Tuning a nanobody against a KTSC domain-containing protein

The target was a KTSC domain-containing protein from Phyllobacteriaceae. Its binding site centered on a short helix, the adjoining loops and a strand, and the binder was a nanobody of 119 residues. All structures and binding effects described here, however plausible, were computed and never measured.

Target sequence: MKRLALSLTILLVAAPAGAVQTYDIGNMTCSQVQSILKRDGVAQLRYNSKSNPSLPIYNRYVSGSTFCSSRSIANLATVPTRDNPSCRVKICKRFGDR

Starting nanobody: QVQLVESGGGLVQAGGSLRLSCAASGSTTSNTVTGWYRQAPGKQRELVAAIKSSGGTYYADSVKGRFTISRDNAKNTVYLQMNSLKPGDTAVYYCNLEDRRGGILYEYWGQGTQVTVSS

Residues are numbered sequentially along each chain, without an antibody numbering scheme. At the start, the nanobody's CDR3 loop lay against the target's Ser63 to Phe67 and reached Lys90, CDR2 met Ser69, Ser72, Ile73 and Phe95, and CDR1 and the framework added contacts. Each variant was built on the best design so far, called the baseline, and compared with it. Every swap was in the nanobody.

The first variant was N31Q + E98L. Asn31 in CDR1 only grazed the target's Thr66, while Glu98 in CDR3 rested on Gly64 and Ser65 and hydrogen-bonded to the backbone of Ser65 and Thr66. The variant ranked far lower, and the baseline stayed. No reliable binding pose emerged. Leucine's side chain cannot form hydrogen bonds, which made position 98 the likelier cause, although the swaps were not separated.

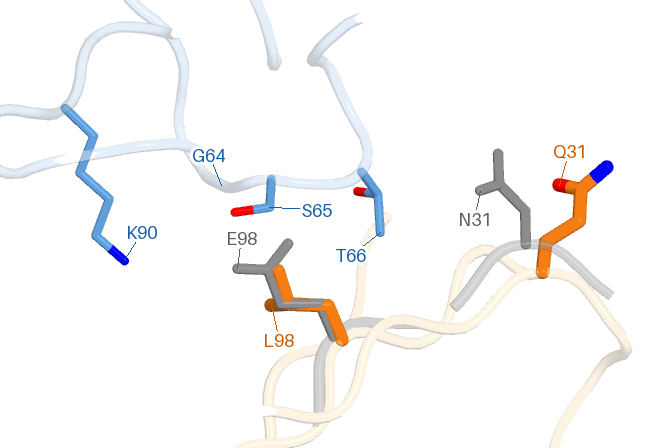
E98L + N31Q laid onto the earlier pose near the target's Gly64, Ser65, Thr66 and Lys90, with old side chains gray, new ones orange and target residues blue. Only one of the repeated predictions is pictured each time, with dashes for its possible hydrogen bonds; the text counts only contacts that most of the models share.

R100G + G103D changed CDR3 in two places. Arg100 hydrogen-bonded to the backbone of the target's Thr66 and lay against Thr66 and Phe67, while Gly103 brushed Phe67. Computed binding went down sharply, and both swaps were dropped. The complex could not be modelled with confidence. Removing a long side chain from the helix surface may have hurt, as may adding a charge near an aromatic ring.

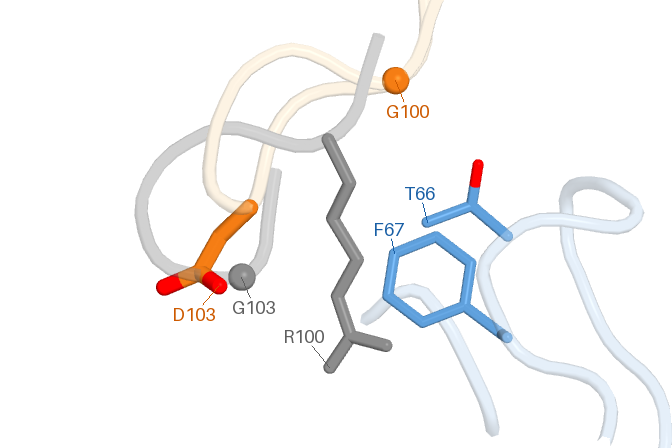
R100G + G103D beside the target's Thr66 and Phe67.

Y58F removed the hydroxyl from a CDR2 tyrosine that sat against the target's Ile73 and Phe95. The swap was predicted to be tolerated, with no real gain, so the baseline kept tyrosine. Phenylalanine touched the same residues, suggesting that the ring supplied the useful contact with this hydrophobic patch.

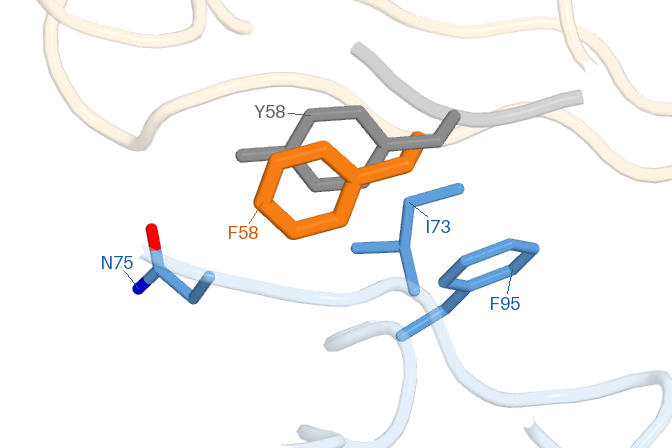
Y58F with the target's Ile73, Asn75 and Phe95.

Next came K52R + L105N. Lys52 in CDR2 hydrogen-bonded to the backbone of the target's Ser69 and Ser72, and Leu105 in CDR3 leaned on Ser63 and Thr66. Predicted affinity was much higher, and this variant became the baseline. Arg52 kept the lysine's bonds, added one to the Ser65 backbone and lay against Ser70. Asn105 hydrogen-bonded to Thr66, touched Phe67 and bonded through its own backbone to Lys38, which the nanobody's Ile104 now also contacted. Arginine's broad guanidinium group suits a cluster of backbone carbonyls, but either swap could have contributed.

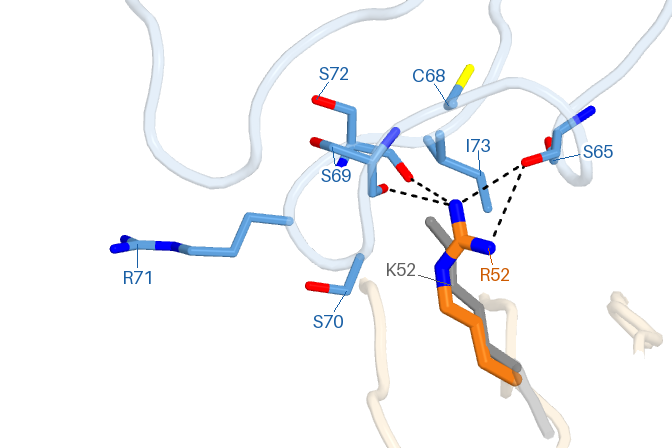
K52R among the target's Ser65 and Cys68 to Ile73.

R100M + N105Q replaced Arg100, still bonded to the target's Thr66 backbone, and Asn105, which met Lys38, Thr66 and Phe67. The pair underperformed in silico and was set aside. Met100 still covered Thr66 and Phe67, but without the hydrogen bond. Gln105 kept a bond to Thr66 and lay on Ser63 and Gly64, losing Lys38 and Phe67. Elsewhere, the nanobody's Val33 left Thr66 and its Glu98 gained a salt bridge to Lys90. The losses apparently outweighed the gains, though neither swap could be singled out.

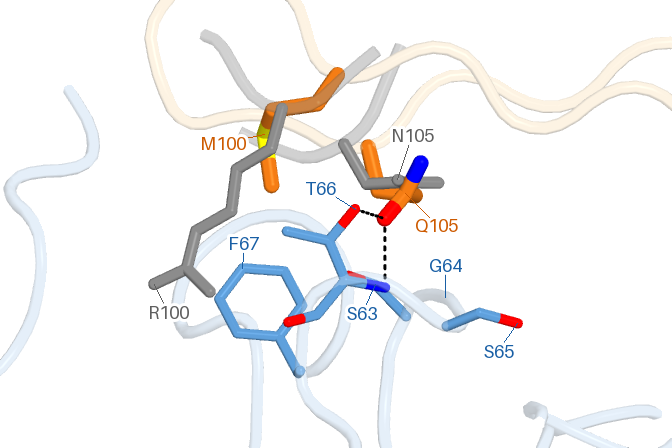
N105Q + R100M along the target's Ser63 to Phe67.

N31L + R52D + R100S altered all three CDRs. Asn31 had only slight contact with the target's Thr66, Arg52 bonded to the backbone of Ser65, Ser69 and Ser72, and Arg100 held Thr66 and Phe67. The combination was predicted to be severely damaging and was discarded. It gave no dependable pose. A short, negative aspartate is a poor partner for backbone carbonyls, and serine covers little of the helix, so more than one cause was plausible.

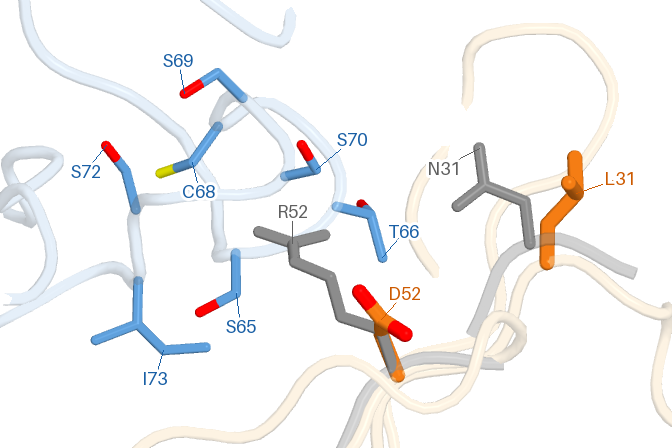
R52D + N31L laid onto the earlier pose near the target's Ser65, Thr66, Ser69 and Ser72.

E107L replaced the CDR3 glutamate that formed a salt bridge with the target's Lys90. This variant ranked far below the baseline, so Glu107 stayed. The binding pose became uncertain. Because the swap was made alone, it pointed to the charge pair as an important anchor, one that a hydrocarbon side chain could not supply.

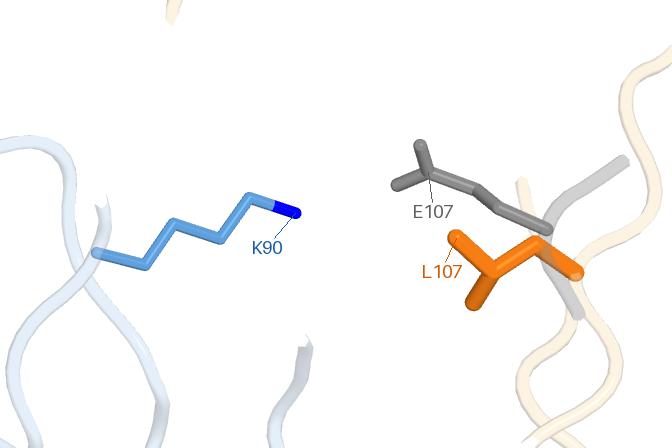
E107L beside the target's Lys90.

N105E put a longer, acidic side chain where Asn105 met the target's Lys38, Thr66 and Phe67. Computed binding went down, and asparagine was retained. Yet Glu105 kept those partners and added hydrogen bonds to Ser63 and the backbone from Gly64 to Thr66, while the nanobody's Glu98 paired with Lys90. The contacts did not explain the result. One possibility was that stripping water from a carboxylate cost more than its new bonds returned.

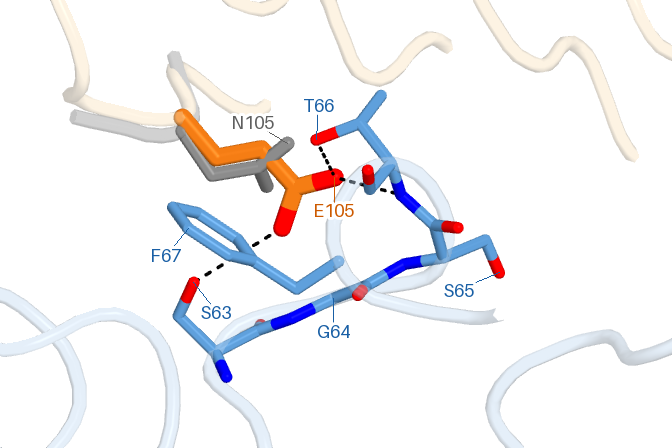
N105E along the target's Ser63 to Phe67.

In R52E + E98D + G103R, the outgoing Arg52 bonded to the target's backbone at Ser65, Ser69 and Ser72, Glu98 met Gly64 and Ser65, and Gly103 skimmed Arg39 and Phe67. Predicted affinity was lower, leaving the baseline unchanged. Glu52 scarcely reached the Ser69 to Arg71 loop, Asp98 still bonded to Ser65, and Arg103 made only glancing contacts. The nanobody's Ile104 and Asn105 lost their hold on Lys38, although its Leu47 gained Phe95 and its Tyr58 gained Arg71. Losing the Arg52 bonds was a likely, though unisolated, cause.

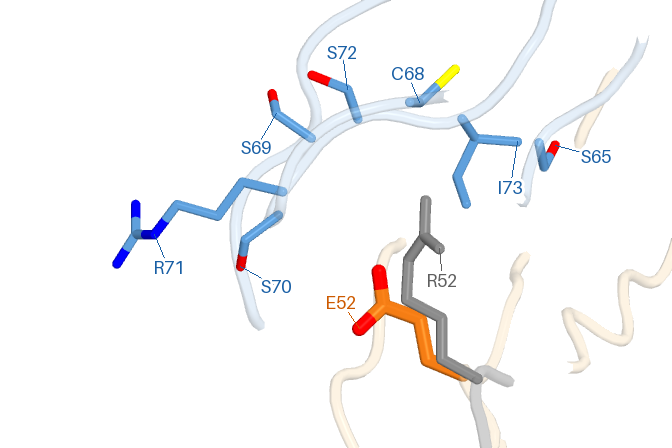
R52E near the target's Ser65 and Cys68 to Ile73.

Y58F was then tried on the baseline carrying Arg52 and Asn105, where Tyr58 still lay on the target's Ile73 and Phe95. This time it ranked higher and was carried forward. Phe58 additionally touched Arg71 and Ser72. The nanobody's Leu47 reached Phe95 and its Arg52 bonded to the Ser70 backbone, while Val33 left Thr66. Without the hydroxyl, CDR2 may have settled more closely against the loop. A swap that had been neutral earlier thus depended on its surroundings.

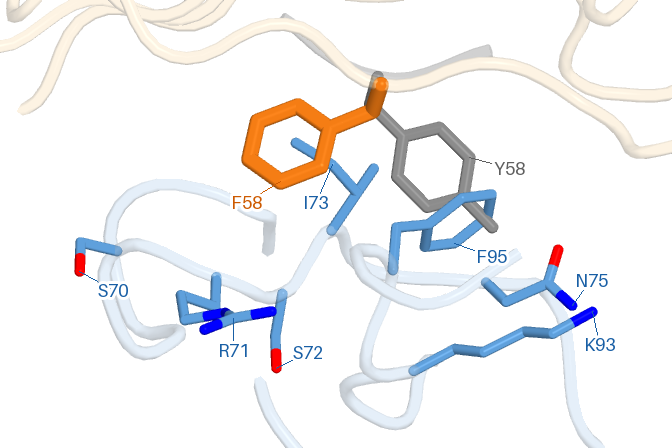
Y58F with the target's Ser70 to Ile73, Asn75, Lys93 and Phe95.

R100F offered an aromatic ring in place of the arginine that covered the target's Thr66 and Phe67 and bonded to the Thr66 backbone. It ranked about level with the baseline, and arginine stayed. Phe100 covered the same residues without the bond. The nanobody's Asn31 gained a bond to Thr66 and its Tyr37 and Arg45 reached Leu76, but Arg52 lost Ser70 and Asn105 lost its bond to Lys38. Position 100 seemed to need bulk against the helix more than positive charge.

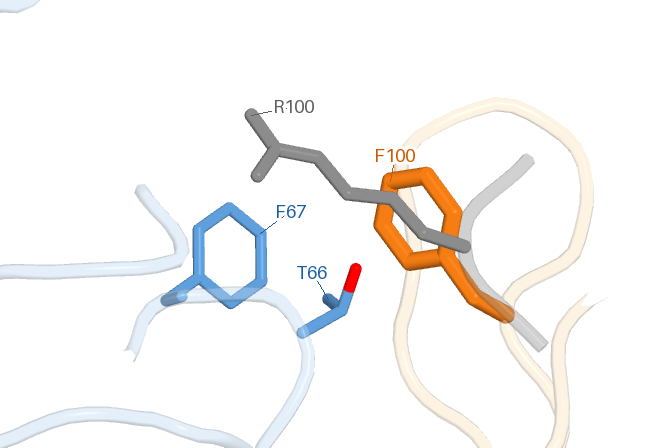
R100F against the target's Thr66 and Phe67.

R52V shortened the residue that now bonded to the target's backbone at Ser65, Ser69, Ser70 and Ser72. The swap was predicted to be damaging and was not kept. Val52 touched only Ile73, and the nanobody's Phe58 lost Ser72. This single change supported the idea that the loop favored a long hydrogen-bond donor, whose role a small hydrophobic contact could not fill.

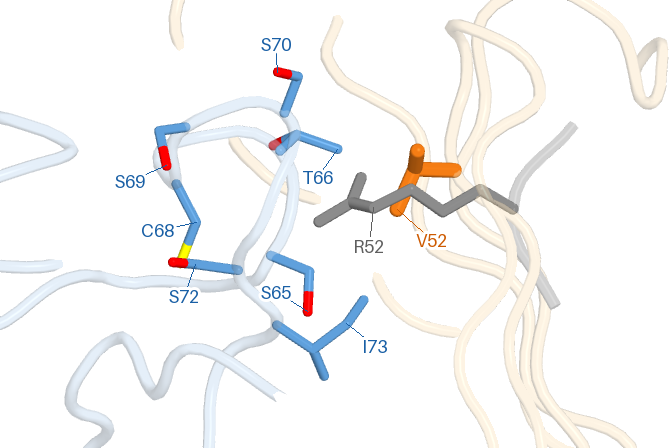
R52V near the target's Ser65, Thr66, Ser69, Ser70, Ser72 and Ile73.

Y59W enlarged a CDR2 tyrosine that made only faint contact with the target's Phe95. It outperformed the baseline in silico and replaced it. Trp59 lay along the target's Gly96, Asp97 and Arg98 and formed a backbone-to-backbone hydrogen bond with Gly96, though the nanobody's Phe58 lost Ser72. The broad indole ring probably helped hold the target's C-terminal strand where the two backbones could pair.

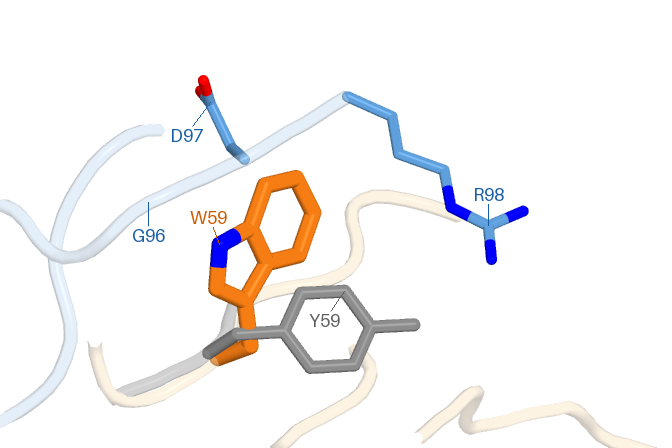
Y59W alongside the target's Gly96, Asp97 and Arg98.

T28I + T32S + N105I changed two CDR1 threonines with no lasting target contact, along with Asn105, which bonded to the target's Lys38 and Thr66 and touched Ser63, Gly64 and Phe67. The set was predicted to be advantageous and became the baseline. Ile28 and Ser32 stayed clear of the target. Ile105 gave up the Thr66 bond but kept the backbone bond to Lys38 and rested on Gly64 and Phe67. The nanobody's Tyr37 reached Leu76, its Thr57 paired backbones with the target's Arg98, and its Glu98 formed a salt bridge with Lys90. Compact hydrophobic packing at 105 may have helped, but indirect effects from CDR1 could not be excluded.

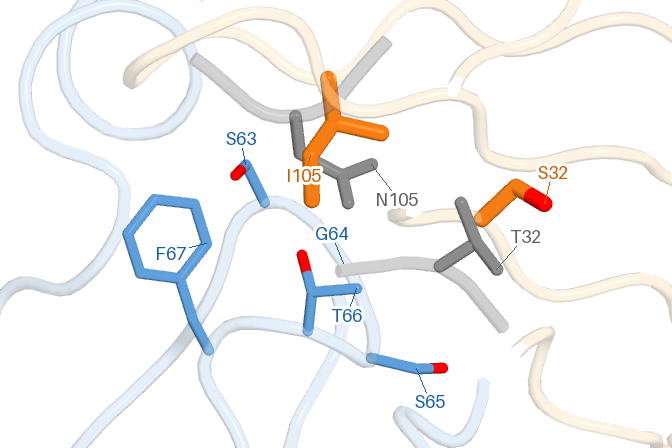
N105I + T32S, with the target's Ser63 to Phe67.

I105F placed a ring where isoleucine rested on the target's Gly64 and Phe67 and bonded through its backbone to Lys38. Predicted affinity was far lower, so Ile105 remained. Phe105 touched Ser63, Gly64 and Phe67, but both it and the nanobody's Ile104 lost Lys38. Glu98 traded a bond to Ser65 for one to the Thr66 backbone, and Arg100 lost its bond to the Thr66 side chain. The ring was probably too bulky and displaced its CDR3 neighbors.

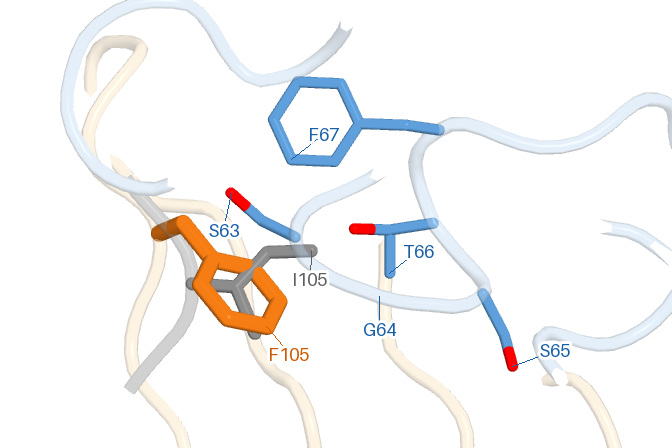
I105F along the target's Ser63 to Phe67.

E98H replaced the nanobody's Glu98, which lay on the target's Gly64 and Ser65, hydrogen-bonded to Ser65 and paired with Lys90. Computed binding fell steeply, and glutamate was kept. No trustworthy pose was found. Histidine lacks the negative charge, and its ring probably could not satisfy both the start of the helix and the lysine. This agreed with the earlier variants, in which leucine here came with a lost pose while aspartate preserved bonding to Ser65.

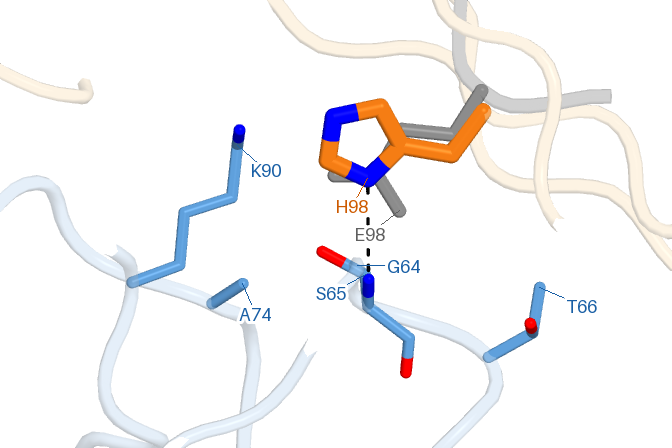
E98H near the target's Gly64, Ser65, Thr66, Ala74 and Lys90.

The best design overall carried T28I + T32S + K52R + Y58F + Y59W + L105I relative to the start. It ranked far higher than the starting nanobody, and its interface was modelled with confidence.

Final nanobody: QVQLVESGGGLVQAGGSLRLSCAASGSITSNSVTGWYRQAPGKQRELVAAIRSSGGTFWADSVKGRFTISRDNAKNTVYLQMNSLKPGDTAVYYCNLEDRRGGIIYEYWGQGTQVTVSS

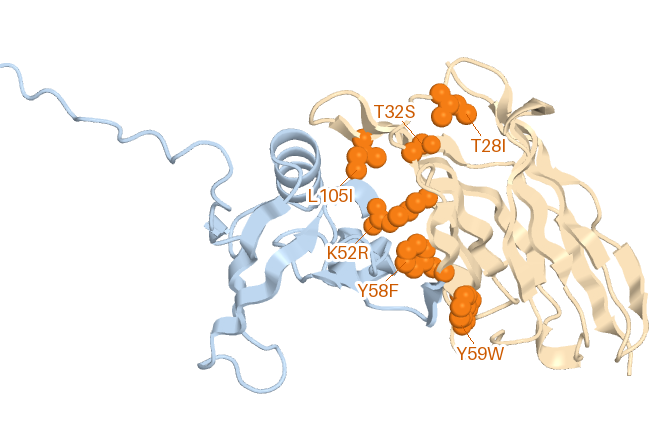
The whole final complex, with the target pale blue, the nanobody pale orange and side chains that differ from the start shown as orange spheres.

For this target, the predictions favored glutamates at nanobody positions 98 and 107 facing the target's Lys90, with Glu98 also bonding to Ser65. They favored arginine at 52, donating hydrogen bonds to the target backbone at Ser65, Ser69 and Ser72. Aromatic rings suited CDR2, with phenylalanine at 58 against the target's Arg71 and Ile73, and tryptophan at 59 along its C-terminal strand. Position 100 suited a large side chain, arginine or phenylalanine, over the target's Thr66 and Phe67. Position 105 did best with a compact residue, isoleucine or asparagine, that left its backbone bonded to the target's Lys38.

The predictions argued against losing either acidic anchor, placing a short or acidic residue at 52, or putting glutamate or a bulky ring at 105. Variants with a tiny residue at 100 also fared poorly, although always alongside other swaps. Extra hydrogen bonds alone did not ensure higher predicted affinity, and the designs that ranked higher kept the contacts of Arg52, Glu98 and Glu107 while extending the packing around them.